The target is a VOC domain-containing protein from Lentilactobacillus.

Target sequence: MNIREIEALNLPVSNLQASLRFYHEVFDLPILELADDVKAARLAKQLLIFSPQEVVNPIEFSVVAKDSVAALESHLANYGVDIKQPAHTVKVMGRDATAIVVADLDDNLITINTYAQKG

Starting binder sequence: SKILPVSEEIVDQVVKMIKDGKSYYAIRNFVKKQAEKELGKPFTAERIRRYMAKIFEKVKKEHPGVNIEKYEPFYKLNQ

Backbone model:
């Protein structure tokens, strides 16, 4: 077996239009339309595939940001994003990251990791 | 589970945030924190959306000069 990388995540959402706006506006992700009117957000080489649900069982996933921690904090505050855990240090595969945990409109949790940088 | 009433105070504060150009997410985050503080328990995403819908409908009725069109896609379902 030769599994390589995650291609896509199915993101459960209750209000598709609201979540498309959230991921587009807050995370600056391009929105795509796939076959059969399926909507997705492009996250680098991967997709977040929006899956409309009446009852959402939220998921958790992590992303890497290239921005400084201060720029992320300012951006998230400006949009009024629900910050579940403010900036803190975690280890990711032996490296120190600064993580901020945020929630989307359905309490899907996104950990935003930044790594040591100039400022 | 008790329904939290939509107070005049929360409506006035939401109107102020709308006039200040705040995002739906900022208004929702404020409302969620106030509601959780008042009830002493967390709100689910579904509960806060329904509470937001009640707040915005009251804004529409009582403050018709305030434009809420940009917020409607966030709290209305099947509209």
């Amino acid at each position: 077996m030769n599994i390589r990388e995650i291609e896509a995540l199915n993101l459960p959402v209750s209000n598709l239009q609201a979540s498309l706006r959230f991921y587009h506006e807050v995370f600056d992700l391009p929105i795509l339309e796939l076959a059969d009117d399926v909507k997705a957000a492009r996250l680098a080489k991967q997709l977040l595939i929006f899956s409309p649900q009446e009852v959402v069982n939220p998921i958790e996933f992590s992303v890497v940001a290239k921005d400084s921690v201060a720029a992320l904090e300012s951006h998230l505050a400006n949009y009024g994003v629900d910050i579940k855990q403010p900036a803190h240090t975690v280890k990711v595969m032996g490296r120190d990251a600064t993580a901020i945990v945020v929630a989307d409109l359905d309490d899907n949790l996104i950990t935003i990791n930044t790594y040591a940088q100039k400022g | 589970s008790k329904i939290l009433p939509v107070s005049e105070e929360i409506v006035d504060q939401v109107v102020k945030m709308i006039k200040d150009g705040k995002s739906y997410y900022a208004i929702r985050n404020f409302v969620k924190k106030q509601a959780e503080k008042e009830l002493g328990k967390p709100f689910t995403a579904e509960r806060i959306r329904r509470y937001m819908a009640k707040i915005f409908e009251k804004v529409k009725k009582e403050h018709p000069g305030v434009n809420i069109e940009k917020y409607e896609p966030f709290y209305k379902l099947n509209q």

Every structure and binding outcome described here is predicted by computation, not measured.

## Mutant 1: positions 25 and 74

With leucine in place of Tyr25 and tyrosine in place of Phe74, the binder is predicted to bind much more weakly than its parent, the starting design. In the parent, Tyr25 on helix 2 lies against target Phe22, Val26, Tyr79 and Leu105, and hydrogen-bonds to target Glu25 and the Phe22 backbone. Binder Phe74, on helix 4, rests on target Ala18 and Arg21.

The mutant has no reliable placement on the target. Leucine lacks tyrosine's ring and hydroxyl, a plausible cause, but the two mutations cannot be judged separately.

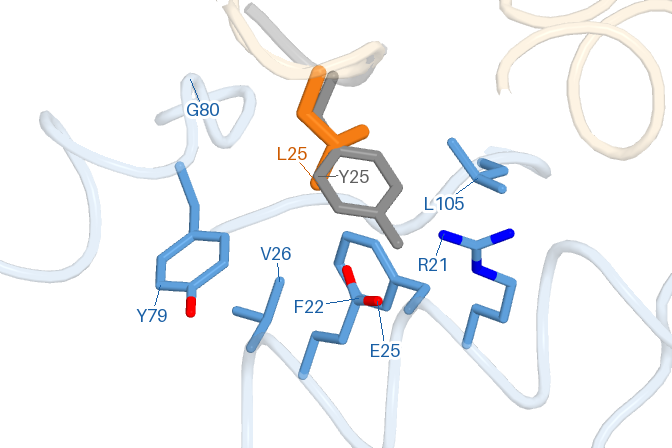
Leucine in place of binder Tyr25 near target Phe22, Glu25 and Tyr79, with the old side chain gray, the new one orange and target residues blue. In every panel, a dashed line is a polar contact in that particular model; the description keeps to bonds found in a majority of the models.

## Mutant 2: position 74

Histidine in place of Phe74 leaves predicted binding about the same, and the parent is kept. The smaller, more polar ring still meets target Arg21, but gives up target Ala18 and a backbone hydrogen bond to target Asn15. The binder shifts: its Tyr25 loses some contacts, and target Asp82 trades a salt bridge with binder Lys32 for contact with binder Asn29. The contacts do not explain why these losses cost so little.

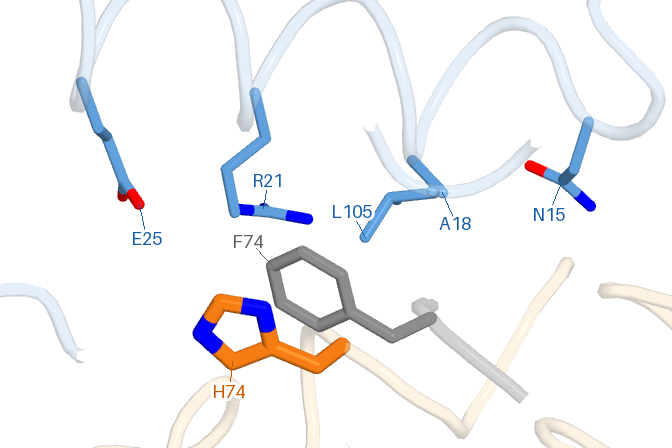
Histidine in place of binder Phe74, with target Asn15, Ala18 and Arg21.

## Mutant 3: position 73

Asparagine in place of Pro73 gives a mutant predicted to bind more weakly. The proline, on helix 4, touches target Arg21 while its backbone hydrogen-bonds to target Asn15. The asparagine's backbone bonds to Arg21 instead, and the binder shifts, separating its Phe74 from target Asn15 and Ala18 and its Ala45 from target Asp106. A nonpolar side chain here may help to seat the helix.

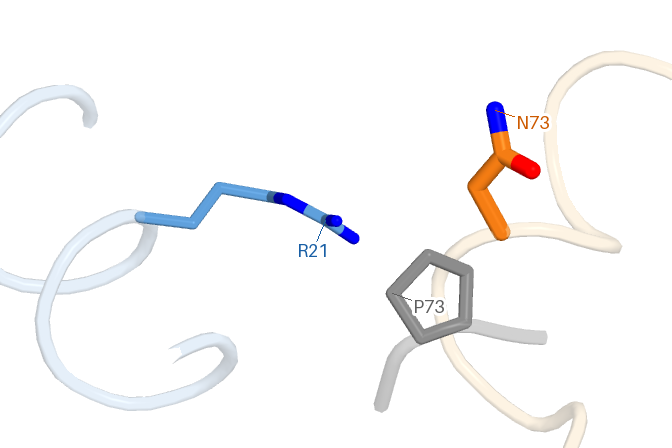
Asparagine in place of binder Pro73, with target Arg21.

## Mutant 4: position 32

Proline in place of Lys32 makes predicted binding much weaker, with no dependable bound arrangement. The lysine reaches from helix 2 to form salt bridges with target Asp82 and Asp107, despite the positive target Lys84 nearby. Proline removes that charge and tends to disrupt helices, so either effect could be responsible.

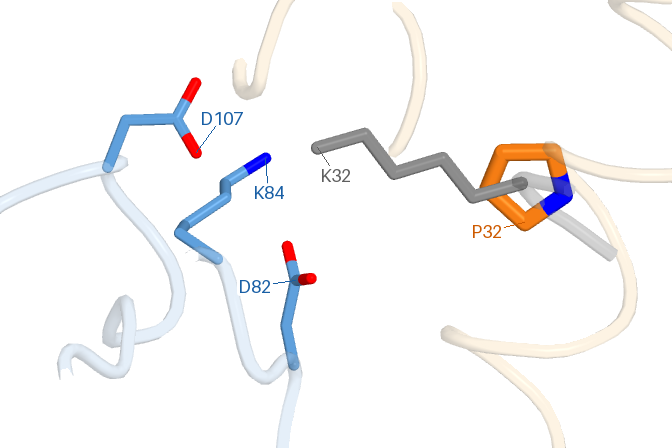
Proline in place of binder Lys32, with target Asp82, Lys84 and Asp107.

## Mutant 5: positions 66 and 74

This mutant carries alanine in place of Val66 and lysine in place of Phe74, and is predicted to bind much more weakly. Its position on the target is uncertain. Binder Val66 is a loop residue without steady target contact, whereas the lysine replaces an interface ring with a positive charge near target Arg21. Repulsion is a reasonable guess, although the alanine could also affect the binder's fold.

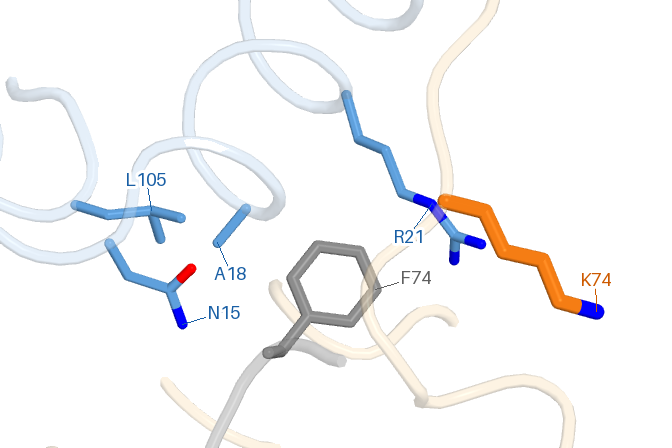
Lysine in place of binder Phe74, overlaid on the parent's pose, with target Asn15, Ala18 and Arg21.

## Mutant 6: positions 23 and 45

Aspartate in place of Ser23, together with serine in place of Ala45, greatly weakens predicted binding. In the parent, loop residue Ser23 hydrogen-bonds to the backbone of target Tyr79, and Ala45 on helix 3 sits against target Asp106. No convincing complex emerges for the mutant. A charged aspartate cannot donate a hydrogen bond as serine can, and serine makes a small packing surface polar; either change may matter.

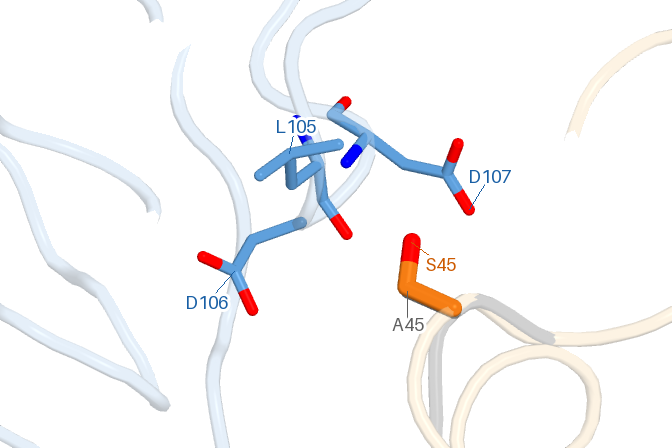
Serine in place of binder Ala45, overlaid on the parent's pose, with target Leu105, Asp106 and Asp107.

## Mutant 7: position 29

With phenylalanine in place of Asn29, the binder is predicted to bind more weakly. The asparagine, on helix 2, only grazes the target loop from Gly80 to Asp82. The new ring lies against both of those residues, but binder Arg28 loses its hydrogen bond to the target Leu105 backbone, and binder Leu77 leaves target Asn15. Accommodating the ring seems to cost more than its packing returns.

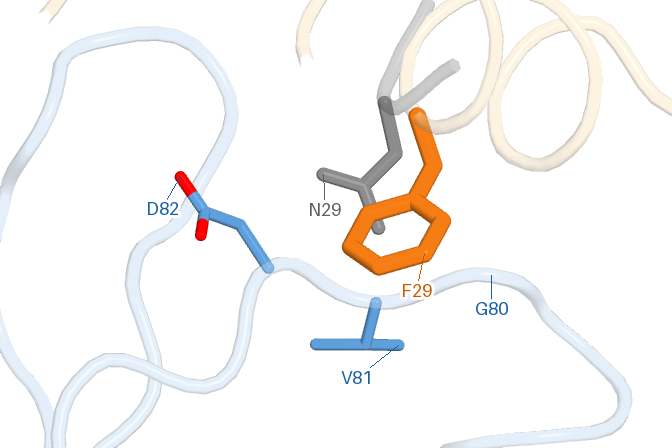
Phenylalanine in place of binder Asn29, with target Gly80, Val81 and Asp82.

## Mutant 8: position 26

Aspartate in place of Ala26 is predicted to make binding much weaker. The alanine, on helix 2, lightly brushes target Tyr79 and Gly80, and the mutant cannot be placed with confidence. A negative charge so close to the target may lose contact with water without finding a compensating partner.

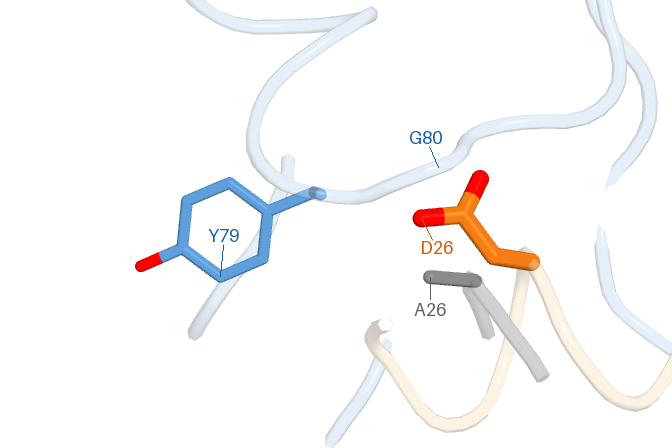
Aspartate in place of binder Ala26, with target Tyr79 and Gly80.

## Mutant 9: position 26

Histidine in place of Ala26 leaves predicted binding essentially unchanged and is not carried forward. The ring settles against target Gly80, and binder Asn29 gains contact with target Asp82. Since a larger, mostly neutral residue fits, the trouble with aspartate is probably charge rather than size.

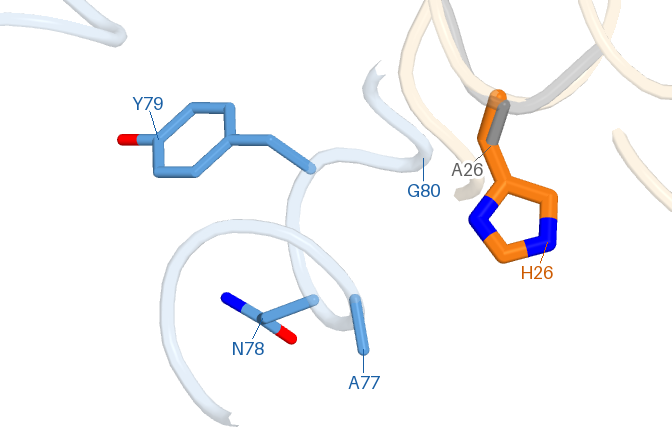
Histidine in place of binder Ala26, with target Asn78, Tyr79 and Gly80.

## Mutant 10: position 23

With threonine in place of Ser23, the binder is predicted to bind more tightly, and this mutant becomes the parent. Threonine keeps the hydrogen bond to the backbone of target Tyr79 and also packs against that residue. Its extra methyl group likely explains the gain, adding nonpolar contact while the hydroxyl keeps its role.

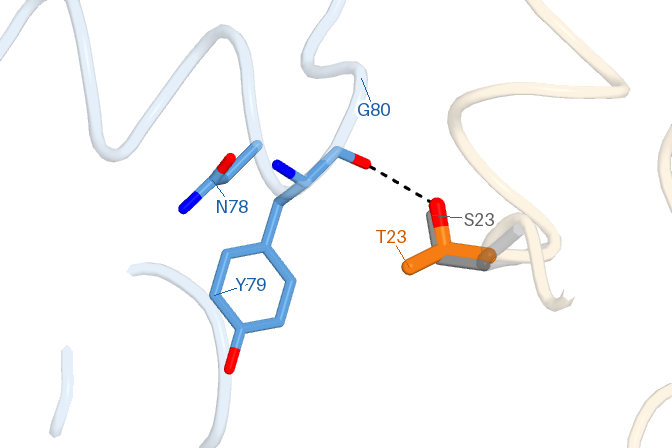
Threonine in place of binder Ser23, with target Asn78, Tyr79 and Gly80.

## Mutant 11: positions 24 and 49

Arginine in place of Tyr24 and lysine in place of Arg49 yield a mutant predicted to bind much more weakly than the new parent. On binder helix 2, Tyr24 skims target Leu105, whereas Arg24 lies against target Arg21, bringing like charges together. On binder helix 3, Lys49 fails to keep Arg49's hydrogen bond to target Ser14. Binder Phe74 also loses its hold on target Asn15, Ala18 and Arg21. Both the repulsion and the missing bond could contribute.

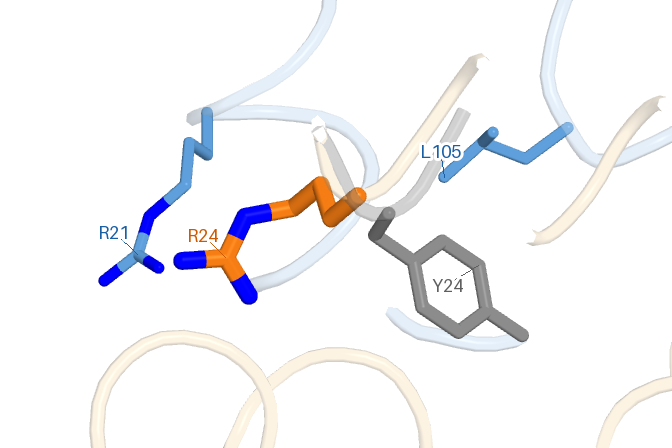
Arginine in place of binder Tyr24, with target Arg21 and Leu105.

## Mutant 12: positions 73 and 79

A binder with leucine in place of Pro73 and phenylalanine in place of Gln79 is predicted to bind more tightly, and both mutations pass into the parent. Binder Leu73 keeps the backbone hydrogen bond to target Asn15 and adds packing against Gln17 and Ala18 on a target helix. The binder's last residue, 79, makes no steady target contact before or after. Leucine is therefore the likelier contributor, though neither mutation is tested alone.

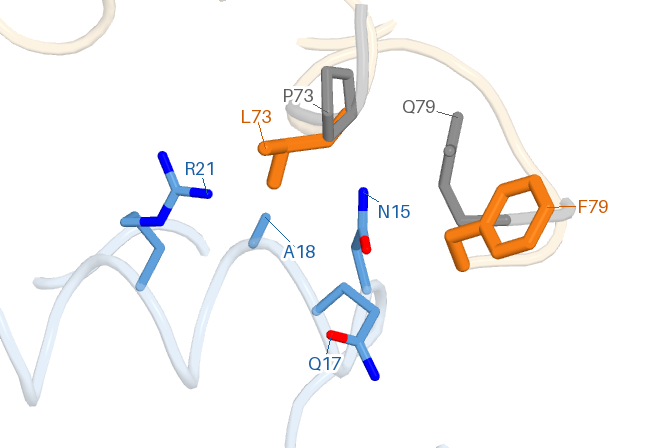
Leucine in place of binder Pro73 and phenylalanine in place of binder Gln79, with target Asn15, Gln17 and Ala18.

## Mutant 13: positions 73 and 77

Lysine in place of Leu73, combined with aspartate in place of Leu77, sharply weakens predicted binding. The lysine loses Leu73's packing and backbone bond and sits near the like charge of target Arg21. Next to it, binder Phe74 parts from target Asn15 and Ala18. Binder loop position 77 has no lasting target contact in this parent or the mutant, so suspicion falls mainly on the lysine, without clearing the aspartate.

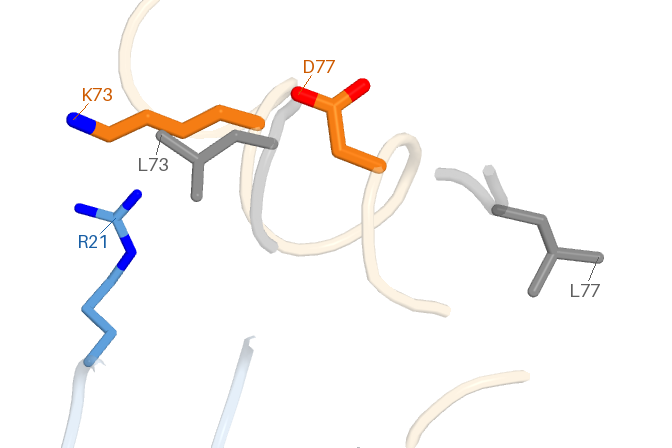
Lysine in place of binder Leu73 and aspartate in place of binder Leu77, with target Arg21 and the parent overlaid on the mutant's pose.

## Mutant 14: positions 29 and 74

With leucine in place of Asn29 and histidine in place of Phe74, the binder is predicted to bind more weakly. The leucine gains contact with target Asp82, but the histidine retains only target Arg21. Binder Leu73 loses target Asn15 and Ala18, and binder Tyr25 loses target Tyr79. These losses appear to outweigh the new packing.

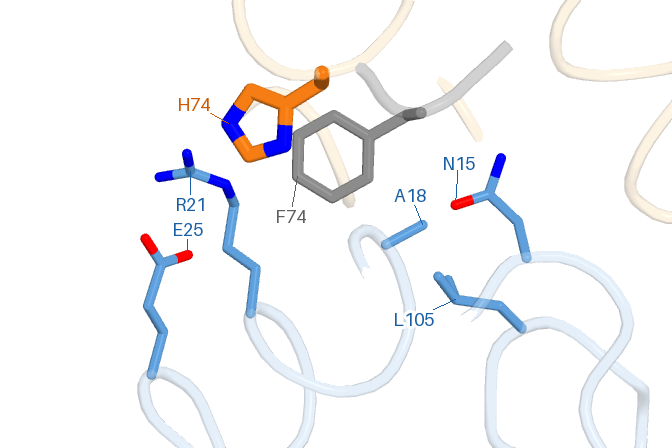
Histidine in place of binder Phe74 in the double mutant, with target Asn15, Ala18 and Arg21.

## Mutant 15: position 74

Histidine in place of Phe74, now on its own, gives a binder predicted to bind much more weakly. Again the ring holds only target Arg21. Binder Leu77 gains target Ala18, but binder Tyr25 loses its bond to the target Phe22 backbone and its contact with target Tyr79. The salt bridge from binder Lys32 to target Asp82 also breaks.

The same mutation is neutral in mutant 2 despite similar losses, so its cost seems to depend on the surrounding sequence in a way the contacts do not explain. The milder decline in mutant 14 suggests that binder Leu29 partly offsets it.

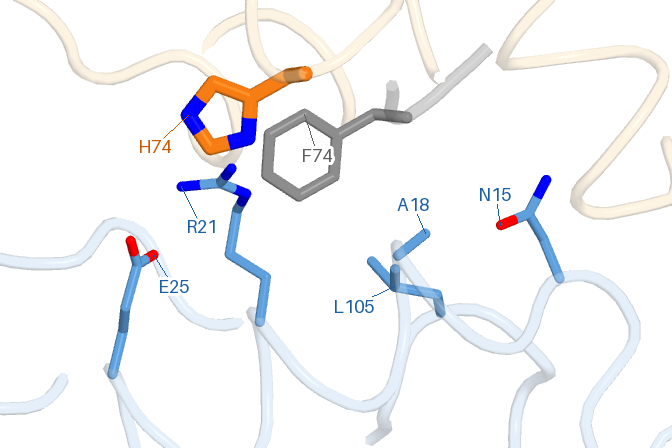
Histidine alone in place of binder Phe74, with target Asn15, Ala18 and Arg21.

## Mutant 16: position 78

Glycine in place of Asn78 leads to much weaker predicted binding and no trustworthy complex. This binder loop residue has no steady target contact, so contacts offer no explanation. Glycine's flexibility might unsettle the end of the chain after helix 4.

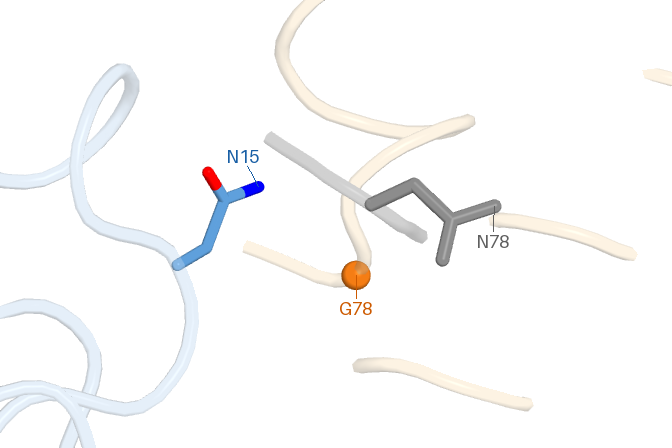
Glycine in place of binder Asn78, overlaid on the parent's pose, with target Asn15.

## Mutant 17: position 45

The mutant with tyrosine in place of Ala45 is predicted to bind much more weakly, and it finds no well-defined position on the target. The alanine's methyl group fits against Asp106 in a target loop, where there is probably too little room for an aromatic ring.

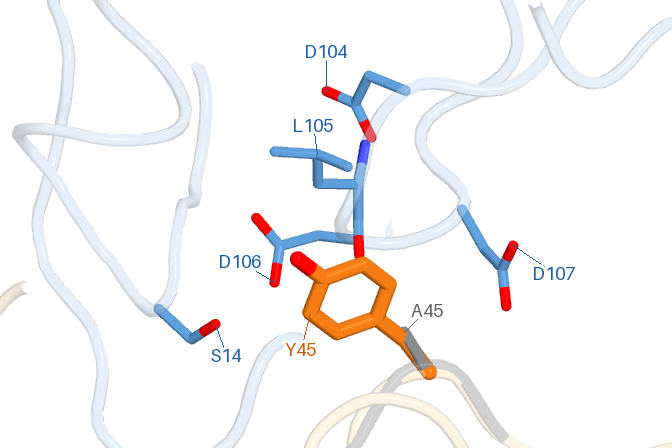
Tyrosine in place of binder Ala45, overlaid on the parent's pose, with target Leu105, Asp106 and Asp107.

## What the predictions favor

The best design is mutant 12, which is predicted to bind much more tightly than the starting design and has a confidently modelled interface. It carries threonine in place of Ser23, leucine in place of Pro73 and phenylalanine in place of Gln79.

Final binder sequence: SKILPVSEEIVDQVVKMIKDGKTYYAIRNFVKKQAEKELGKPFTAERIRRYMAKIFEKVKKEHPGVNIEKYELFYKLNF

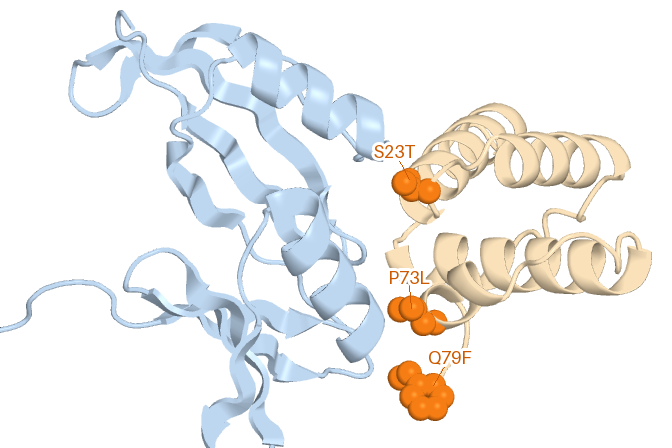
The final complex, with the target pale blue, the binder pale orange and side chains that differ from the start as orange spheres.

The predictions favor keeping three residues on binder helix 2. Tyr25 provides a ring for the target's hydrophobic patch of Phe22, Val26, Tyr79 and Leu105, and a hydrogen bond to target Glu25. Arg28, never varied, engages target Leu105, and Lys32 supplies a positive charge for target Asp82 and Asp107. Just before this helix, threonine at 23 offers target Tyr79 both a hydroxyl and a packing surface. Elsewhere on the binder, the favored choices are a small alanine at 45 against target Asp106, and nonpolar leucine and phenylalanine at 73 and 74, which cover target Gln17, Ala18 and Arg21 while their backbones bond to target Asn15.

The predictions disfavor aspartate at binder position 26, proline at 32, asparagine at 73, glycine at 78 and aromatic bulk at 29 or 45. Histidine at 74 is neutral at best. Added positive charge near target Arg21 also looks unfavorable, although that evidence comes entirely from double mutants. New packing is most promising when it leaves the existing hydrogen bonds and salt bridges in place.